The target is a Late embryogenesis abundant protein LEA-2 subgroup domain-containing protein from Cucurbitaceae.

Target sequence: MTMTRKLKFQVNNANLTQFNLTDDSQLLFQLSLNMTVKNPNRGFGVFFDSIEVAVLYQGIKFSNVSLSPFYQGQEGKSSLNFRFDGQQLMNLDAKQLAVFTLEQLVDIFSIKVELRLHMRVKIGFIRIKLNPKVRCGLNLPLISHERSLFRFRIIGCFVTY

Starting minibinder sequence: NDEEEAQRLYRKFRKVAKKFRKAYRKLRKKDPDAKLVFEIQYDDDGDRVFIFAKVFVDDDDEEIRKILRKMQRLFKKLQKLFKKLRRA

The predicted pose of the binder on its target:
Amino acid sequence: MTMTRKLKFQVNNANLTQFNLTDDSQLLFQLSLNMTVKNPNRGFGVFFDSIEVAVLYQGIKFSNVSLSPFYQGQEGKSSLNFRFDGQQLMNLDAKQLAVFTLEQLVDIFSIKVELRLHMRVKIGFIRIKLNPKVRCGLNLPLISHERSLFRFRIIGCFVTY
Amino acid sequence: NDEEEAQRLYRKFRKVAKKFRKAYRKLRKKDPDAKLVFEIQYDDDGDRVFIFAKVFVDDDDEEIRKILRKMQRLFKKLQKLFKKLRRA
Repeated sequence: MTMTRKLKFQVNNANLTQFNLTDDSQLLFQLSLNMTVKNPNRGFGVFFDSIEVAVLYQGIKFSNVSLSPFYQGQEGKSSLNFRFDGQQLMNLDAKQLAVFTLEQLVDIFSIKVELRLHMRVKIGFIRIKLNPKVRCGLNLPLISHERSLFRFRIIGCFVTY
Repeated sequence: NDEEEAQRLYRKFRKVAKKFRKAYRKLRKKDPDAKLVFEIQYDDDGDRVFIFAKVFVDDDDEEIRKILRKMQRLFKKLQKLFKKLRRA
């Protein structure tokens, strides 16, 4: 069994251009993400059969998308682009509303990104199915507001196999 | 009940936040280069634990100092109300 190095996931850029709660509890959002997935291994490629991406605010999913399948060769590097645009009913309690108010005051929102992957690794005649989950925490400035806030920051990404 | 108290605290919090934003806008009119820097501390799970703010100004006149003291008082109220809301 050849030792394999784990895939590397990185959020390269995230642009939050709308994030607002209406009086009737509708979250209006516009978010774009650019991510890199890197296969550092020399001996094999990876078939990405399914990638589901969800975005969450305070533990509540507000949007999700899926990518078409693709192949990444040995030592491959792929740029993944996601766009989340719409509205979602979001019932926040008083504590959660206070958090939203604070984040709105500073125009920086804590958003979590979760990826669920279904992938196959082929090593000679051996095929291995892996279903990793990736979780990233992001602090995203609202770009359409006046400048006085911090730049985009990644809190961290964790991969579970 | 606890939900009614939490909503009452949130409404008060929102009113104080509105006053803080208004004071910051007034500061920016007198010192357009003024900067407001927030810091949010997170625990290991990424939950918001604590917030504080620093304000930087280029000018040091009495009217700017007056606005800064008001902002400081308002932000301390926000911190206290947030702490109460987290415990509720």

Every structure and every change in binding described here is computed, not measured.

The first candidate carries Leu78→Tyr in the binder's second helix, where the leucine only grazes target Leu105. What this does to predicted binding, relative to the starting design, is reduce it sharply. No reliable pose emerges. The larger, more polar ring may not fit where the leucine sat, and the starting design remains the current lead.

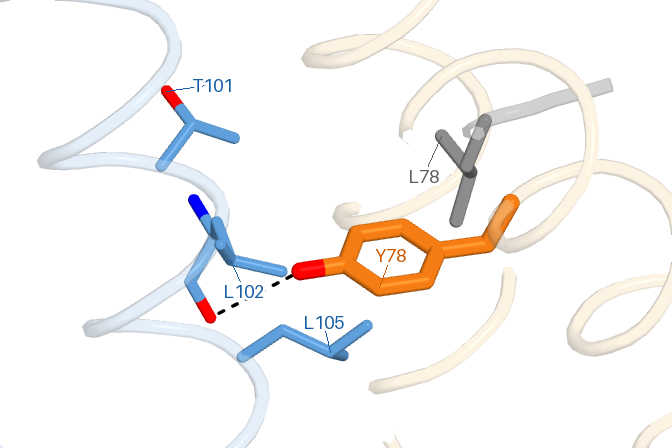
Leu78→Tyr beside target Thr101, Leu102 and Leu105, with the old side chain gray, the new one orange and the target's residues blue. These views use one predicted model apiece and draw its polar contacts as dashes; the description keeps to bonds found in a majority of the models.

Next come Phe13→Asn and Tyr24→Ala in the first helix, with Tyr42→Trp in the first strand. Phe13 rests on target Ala98, Thr101 and Leu102, Tyr24 has no lasting target contact, and Tyr42 packs against and hydrogen-bonds to target Asn139. The predicted verdict is strongly detrimental, with no trustworthy pose. A small polar amide seems a poor cover for the greasy patch under Phe13, though any of the three replacements could contribute.

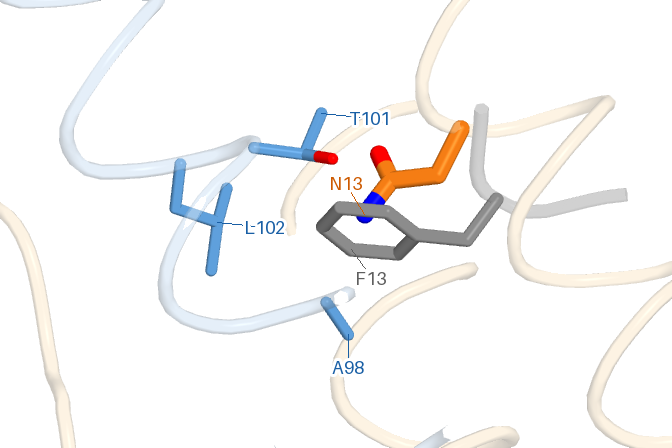
Phe13→Asn with target Ala98, Thr101 and Leu102.

Arg21→Tyr changes a first-helix residue that lies against target Leu105. What it does, basically, is reduce modelled binding. The tyrosine keeps that packing and adds a hydrogen bond to target Arg147, so the contacts do not explain the loss.

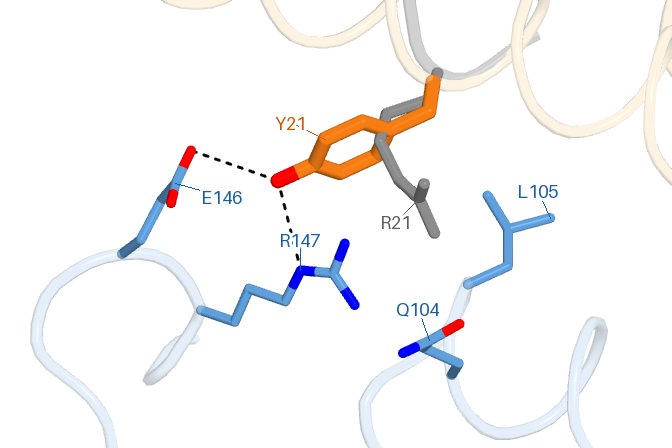
Arg21→Tyr with target Gln104, Leu105, Glu146 and Arg147.

Another candidate combines Phe13→Tyr, Tyr24→Trp and Ala88→Pro. Phe13 covers target Ala98, Thr101 and Leu102, Tyr24 has no regular partner, and Ala88, at the binder's tail, makes a backbone hydrogen bond to target Lys95. What the set does to predicted binding is weaken it, and the pose becomes uncertain. Burying a hydroxyl at position 13 could be costly, and proline restricts the backbone, but these effects cannot be separated.

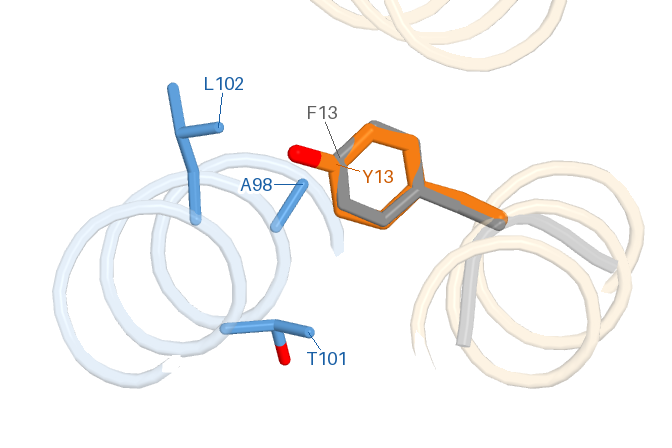
Phe13→Tyr with target Ala98, Thr101 and Leu102.

Glu39→Tyr, Phe82→Tyr and Ala88→Val go in together. Glu39, on the first strand, brushes target Phe150; Phe82, on the second helix, packs against target Val99 and Leu102; and Ala88 has its backbone bond to target Lys95. The computed verdict is inconsequential. Tyr82 holds on to Val99 alone, while Tyr39 and Val88 find no steady partners, suggesting that the tail's hydrogen bond is dispensable.

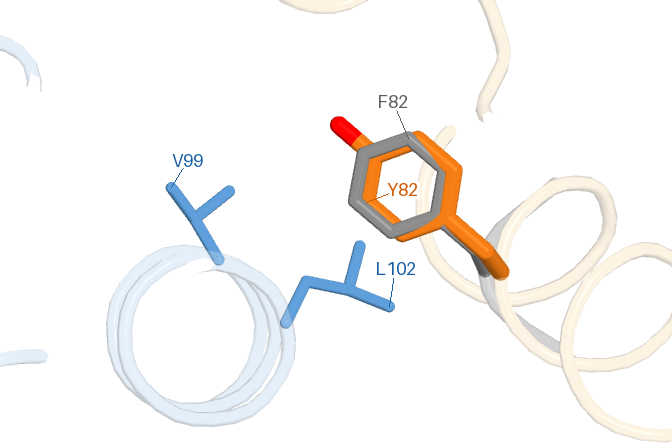
Phe82→Tyr with target Val99 and Leu102.

Leu36→Ala trims a first-strand residue that has no consistent target contact. What it does, basically, is leave predicted binding as it was. The alanine just reaches target Leu149, and binder Phe38 loses its packing on target Leu105. The leucine apparently contributes little in this pose.

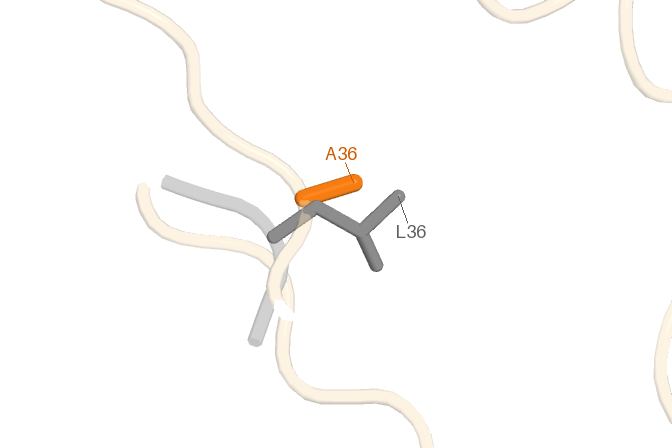
Leu36→Ala, with no target residue near enough to draw.

Leu36→His puts a polar ring at the same unengaged position. What this does to modelled binding is essentially nothing. The histidine also skims target Leu149, while binder Ile40 picks up target Val106 and binder Val37 lets go of target Phe150. For the current lead, position 36 seems tolerant of both size and polarity.

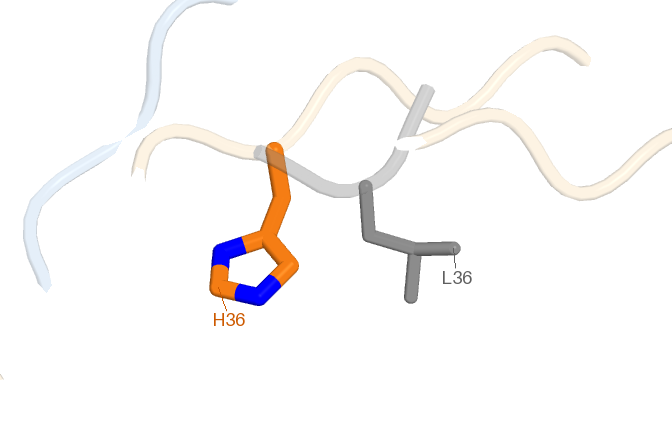
Leu36→His, with no target residue within drawing range.

Tyr10→Leu is paired with Leu78→Ile. Tyr10, on the first helix, lies across target Ala94, Leu97 and Ala98 and hydrogen-bonds to target Thr101; Leu78 lightly touches target Leu105. The pair is predicted to be detrimental. Leu10 preserves the packing but has no hydroxyl for Thr101, and Ile78 now grazes target Leu102. The missing hydrogen bond is a plausible cause, although the isoleucine may share the blame.

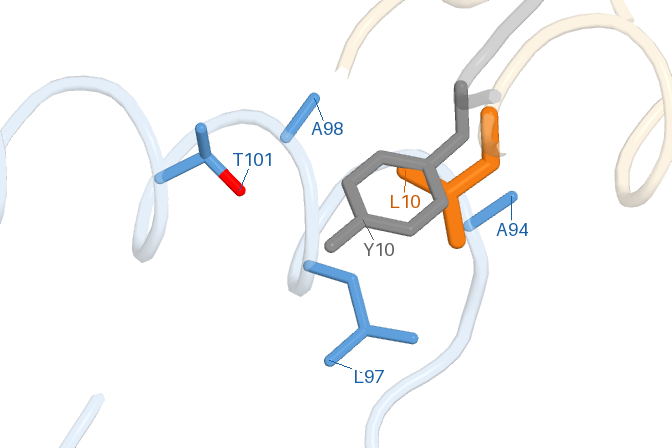
Tyr10→Leu with target Ala94, Leu97, Ala98 and Thr101.

Phe82→Tyr is now tried alone, adding a hydroxyl to the ring that meets target Val99 and Leu102. What it does, basically, is leave computed binding unchanged. The tyrosine settles against target Lys95 and Ala98 instead, perhaps exchanging one patch for another of similar value.

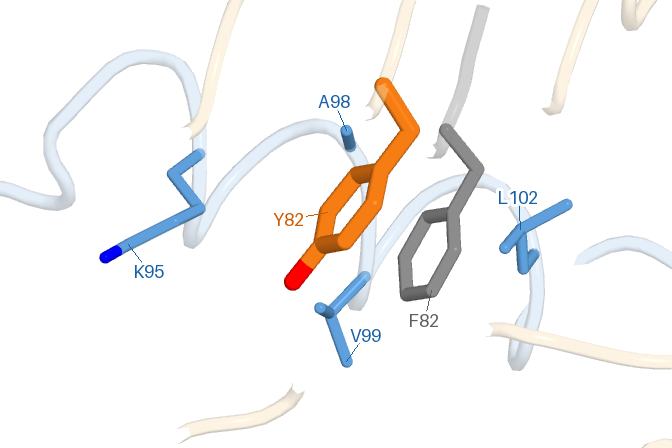
Phe82→Tyr with target Lys95, Ala98, Val99 and Leu102.

Tyr10→Ala and Ala17→Val both fall in the first helix. Tyr10 supplies packing on target Ala94, Leu97 and Ala98 and the bond to Thr101, while Ala17 barely reaches target Thr101 and Leu105. What the pair does to predicted binding is lower it, leaving no dependable pose. Alanine can replace neither the ring nor its hydroxyl, and the branched valine may also crowd the helix face.

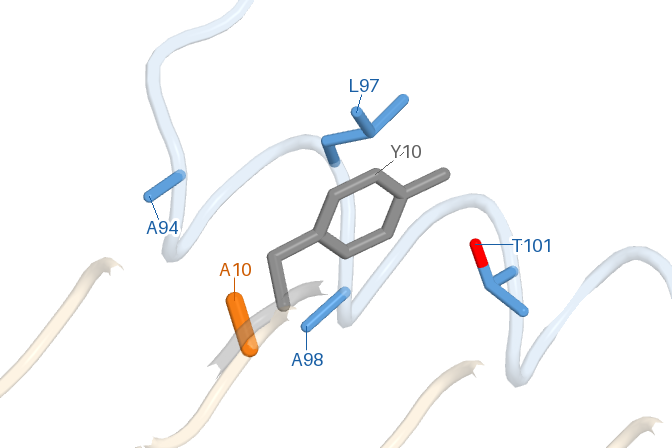
Tyr10→Ala with target Ala94, Leu97, Ala98 and Thr101.

The next candidate has Ala17→Tyr and Ile51→Leu. Ala17 makes glancing contact with target Thr101 and Leu105, and Ile51, on the second strand, presses on target Leu102. The modelled verdict is heavily detrimental, and the complex cannot be placed with confidence. A tyrosine may be too large for the space at position 17, and leucine generally suits a strand less well than isoleucine; either could matter.

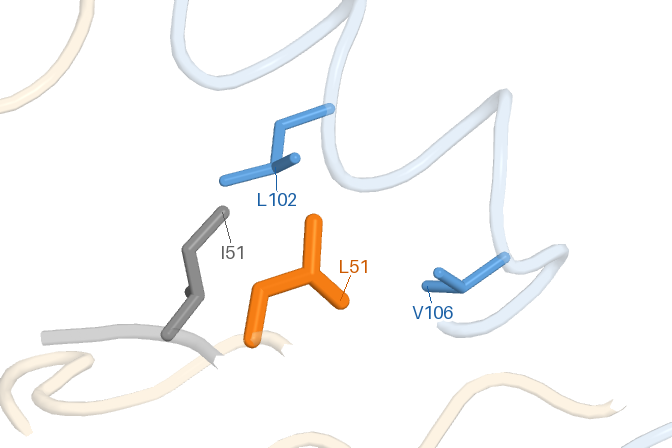
Ile51→Leu with target Leu102 and Val106.

Phe82→Leu removes the ring that packs against target Val99 and Leu102. What it does, basically, is boost predicted binding, and this candidate becomes the current lead. Leu82 sits on target Ala98, and binder Val37 loses contact with target Phe150. Since tyrosine here was neutral, a smaller aliphatic side chain may fit against the target helix more comfortably than either ring.

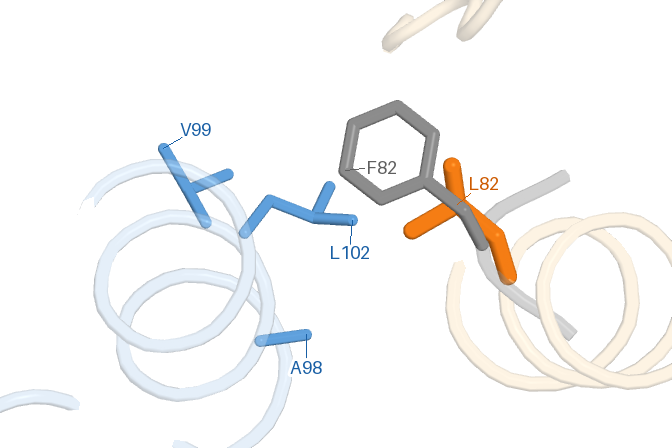
Phe82→Leu with target Ala98, Val99 and Leu102.

Asp47→Glu lengthens a binder loop residue that has no steady target partner. What this does to computed binding, relative to the current lead, is reduce it. Glu47 is also unengaged, although binder Tyr42 gains packing on target Ser110 and Asn139, and binder Asp45 gains a backbone hydrogen bond to target Lys112. These additions leave the decline unexplained.

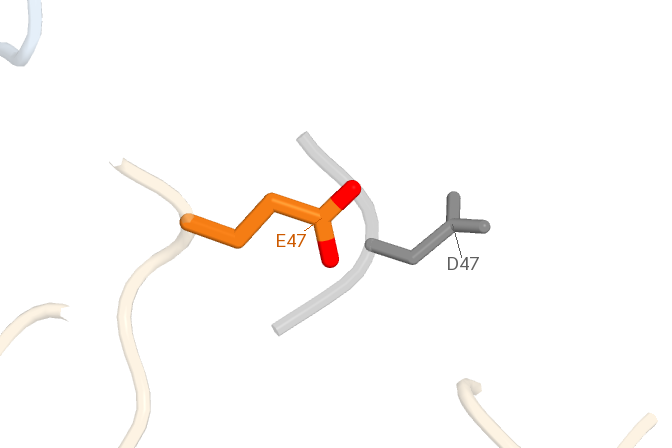
Asp47→Glu, with the old binder laid onto the new pose and no target residue close enough to draw.

Phe38→Ile alters a first-strand residue that in the current lead rests on target Val106. The predicted verdict is beneficial, and the replacement is kept. Ile38 retains Val106 as the pose shifts: binder Leu36 joins it there, binder Lys35 meets target Phe150, and binder Asp47 forms a backbone hydrogen bond to target Lys95, while binder Tyr24 leaves target Leu149. A compact, strand-favoring side chain probably lets the sheet seat better against the target.

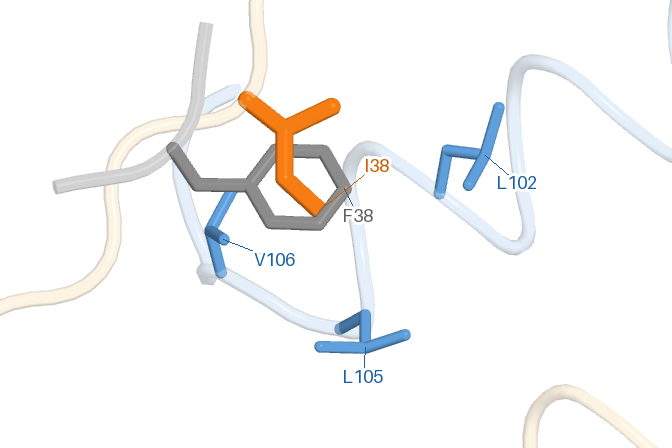
Phe38→Ile with target Leu102, Leu105 and Val106.

Gln7→Arg, Tyr10→Gly and Arg21→Lys are all in the first helix. Gln7 brushes target Ala94, Tyr10 packs on target Ala94, Leu97 and Ala98 and bonds to Thr101, and Arg21 lies on target Leu105. What they do, basically, is cut predicted binding severely, with no credible pose remaining. Glycine removes the whole side chain and tends to destabilize helices, making it the likeliest culprit, though it is not tested alone.

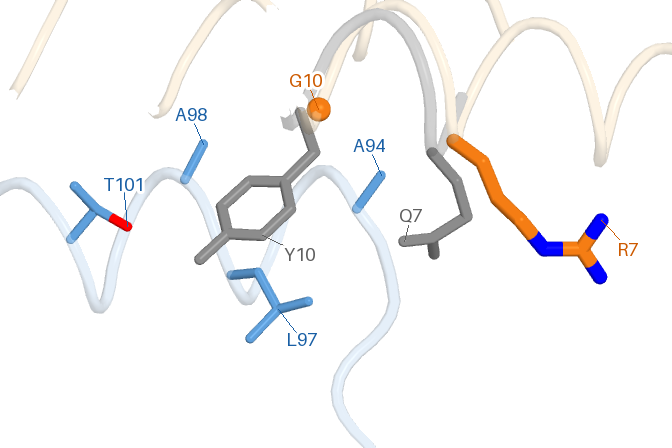
Tyr10→Gly and Gln7→Arg with target Ala94, Leu97, Ala98 and Thr101.

Lys35→Ala shortens the first-strand residue now lying against target Phe150. What this does to modelled binding is weaken it. Ala35 touches target Leu149 instead, and binder Val37 takes over Phe150. The lysine's long hydrocarbon stem may cover that ring better, or its charge may help; the contacts do not settle which.

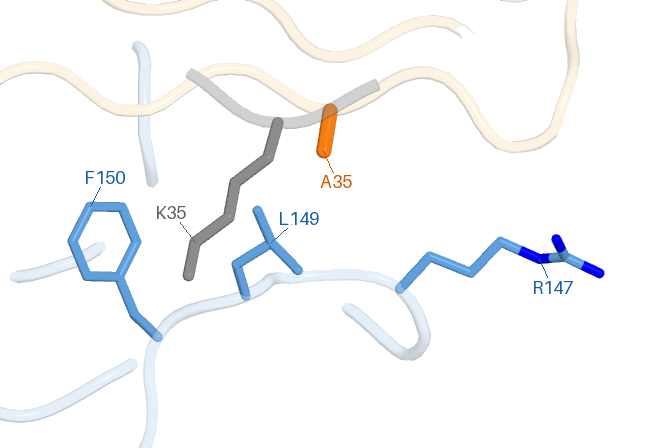
Lys35→Ala with target Arg147, Leu149 and Phe150.

Asp59→Lys in a loop accompanies Lys84→Arg and Leu85→Ile in the second helix. Only Leu85 has a steady contact, with target Ala94. The computed verdict is beneficial, and all three pass into the current lead. Lys59 and Arg84 remain unengaged, while Ile85 packs on target Ala94 and Lys95 and makes a backbone hydrogen bond to the latter. Binder Gln7 also settles on Ala94, and binder Arg87 packs on Lys95 and forms a salt bridge with target Asp93. A closer fit at this end of the target helix may explain the gain, but no single replacement can be credited.

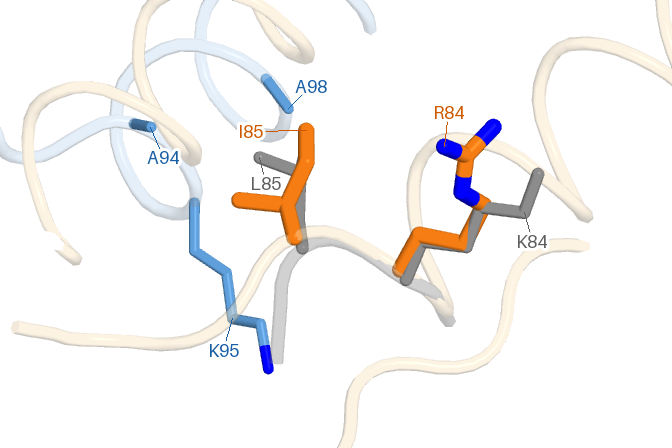
Leu85→Ile and Lys84→Arg with target Ala94, Lys95 and Ala98.

Tyr42→Arg in the first strand comes with Arg48→Pro in the following loop. At this stage Tyr42 only skims target Gln58 and Val99, and Arg48 grazes target Lys95. What the pair does, basically, is improve predicted binding, and both are kept. Arg42 packs on Val99, and Pro48 on Lys95 and Val99. Binder Asp47 trades its backbone bond to Lys95 for packing and a salt bridge, and binder Glu3 reaches target Asp93; binder Val49 leaves Lys95, and binder Arg87 loses its bridge to Asp93. Proline may stiffen the loop and remove a repelling charge beside Lys95, though its share cannot be separated from that of Arg42.

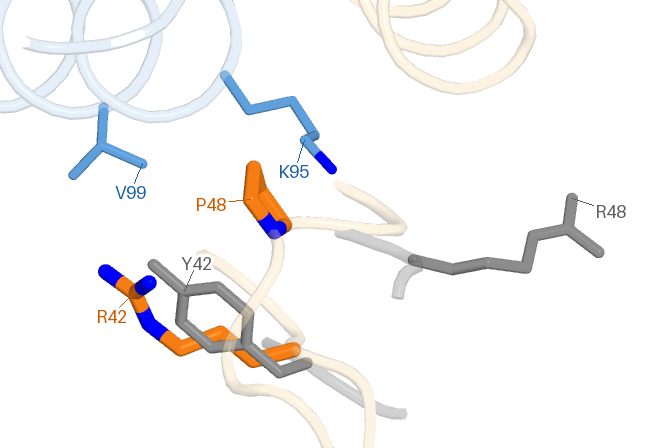
Arg48→Pro and Tyr42→Arg with target Lys95 and Val99, the old binder laid onto the new pose.

That candidate is the best overall, with a confidently modelled interface and far better predicted binding than the start. It carries Phe38→Ile, Tyr42→Arg, Arg48→Pro, Asp59→Lys, Phe82→Leu, Lys84→Arg and Leu85→Ile.

Final sequence: NDEEEAQRLYRKFRKVAKKFRKAYRKLRKKDPDAKLVIEIQRDDDGDPVFIFAKVFVDKDDEEIRKILRKMQRLFKKLQKLLKRIRRA

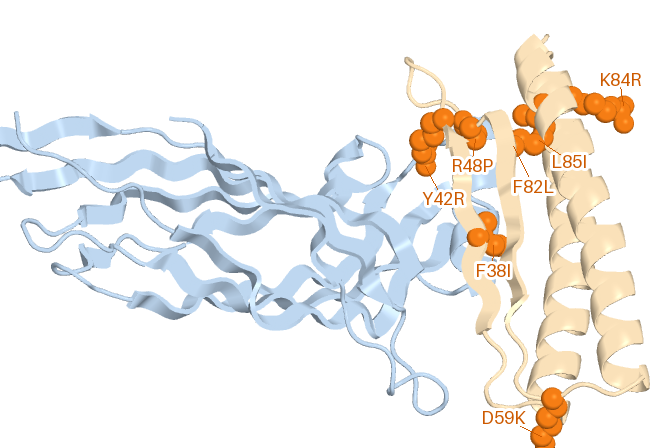
The whole final complex, with the target pale blue, the binder pale orange and the side chains that differ from the start as orange spheres.

The predictions favor a binder that covers the largely nonpolar surface of the target helix running from Ala94 to Val106. On the binder's first helix, they favor Tyr10 for its packing and its hydrogen bond to target Thr101, Phe13 over target Ala98, Thr101 and Leu102, and Phe20 and Arg21 against target Leu105. Every candidate that replaces Tyr10, Phe13 or the small Ala17 fares worse, although always with other replacements present.

From the sheet, aliphatic side chains are favored: binder Leu36 and Ile38 on target Val106, and Ile40 and Ile51 on target Leu102. On the second helix, leucine is preferred to an aromatic at position 82, and Ile85 covers target Ala94 and Lys95. Around the edge, binder Arg42 and Pro48 pack on target Val99, while complementary charges pair binder Asp47 with target Lys95 and binder Arg14 with target Asp23.

The predictions disfavor tyrosine at binder positions 21 and 78, alanine at 35 and glutamate at 47. Extra contacts alone are no assurance of a gain, and the two single replacements that improve predicted binding both exchange a phenylalanine for a smaller aliphatic residue.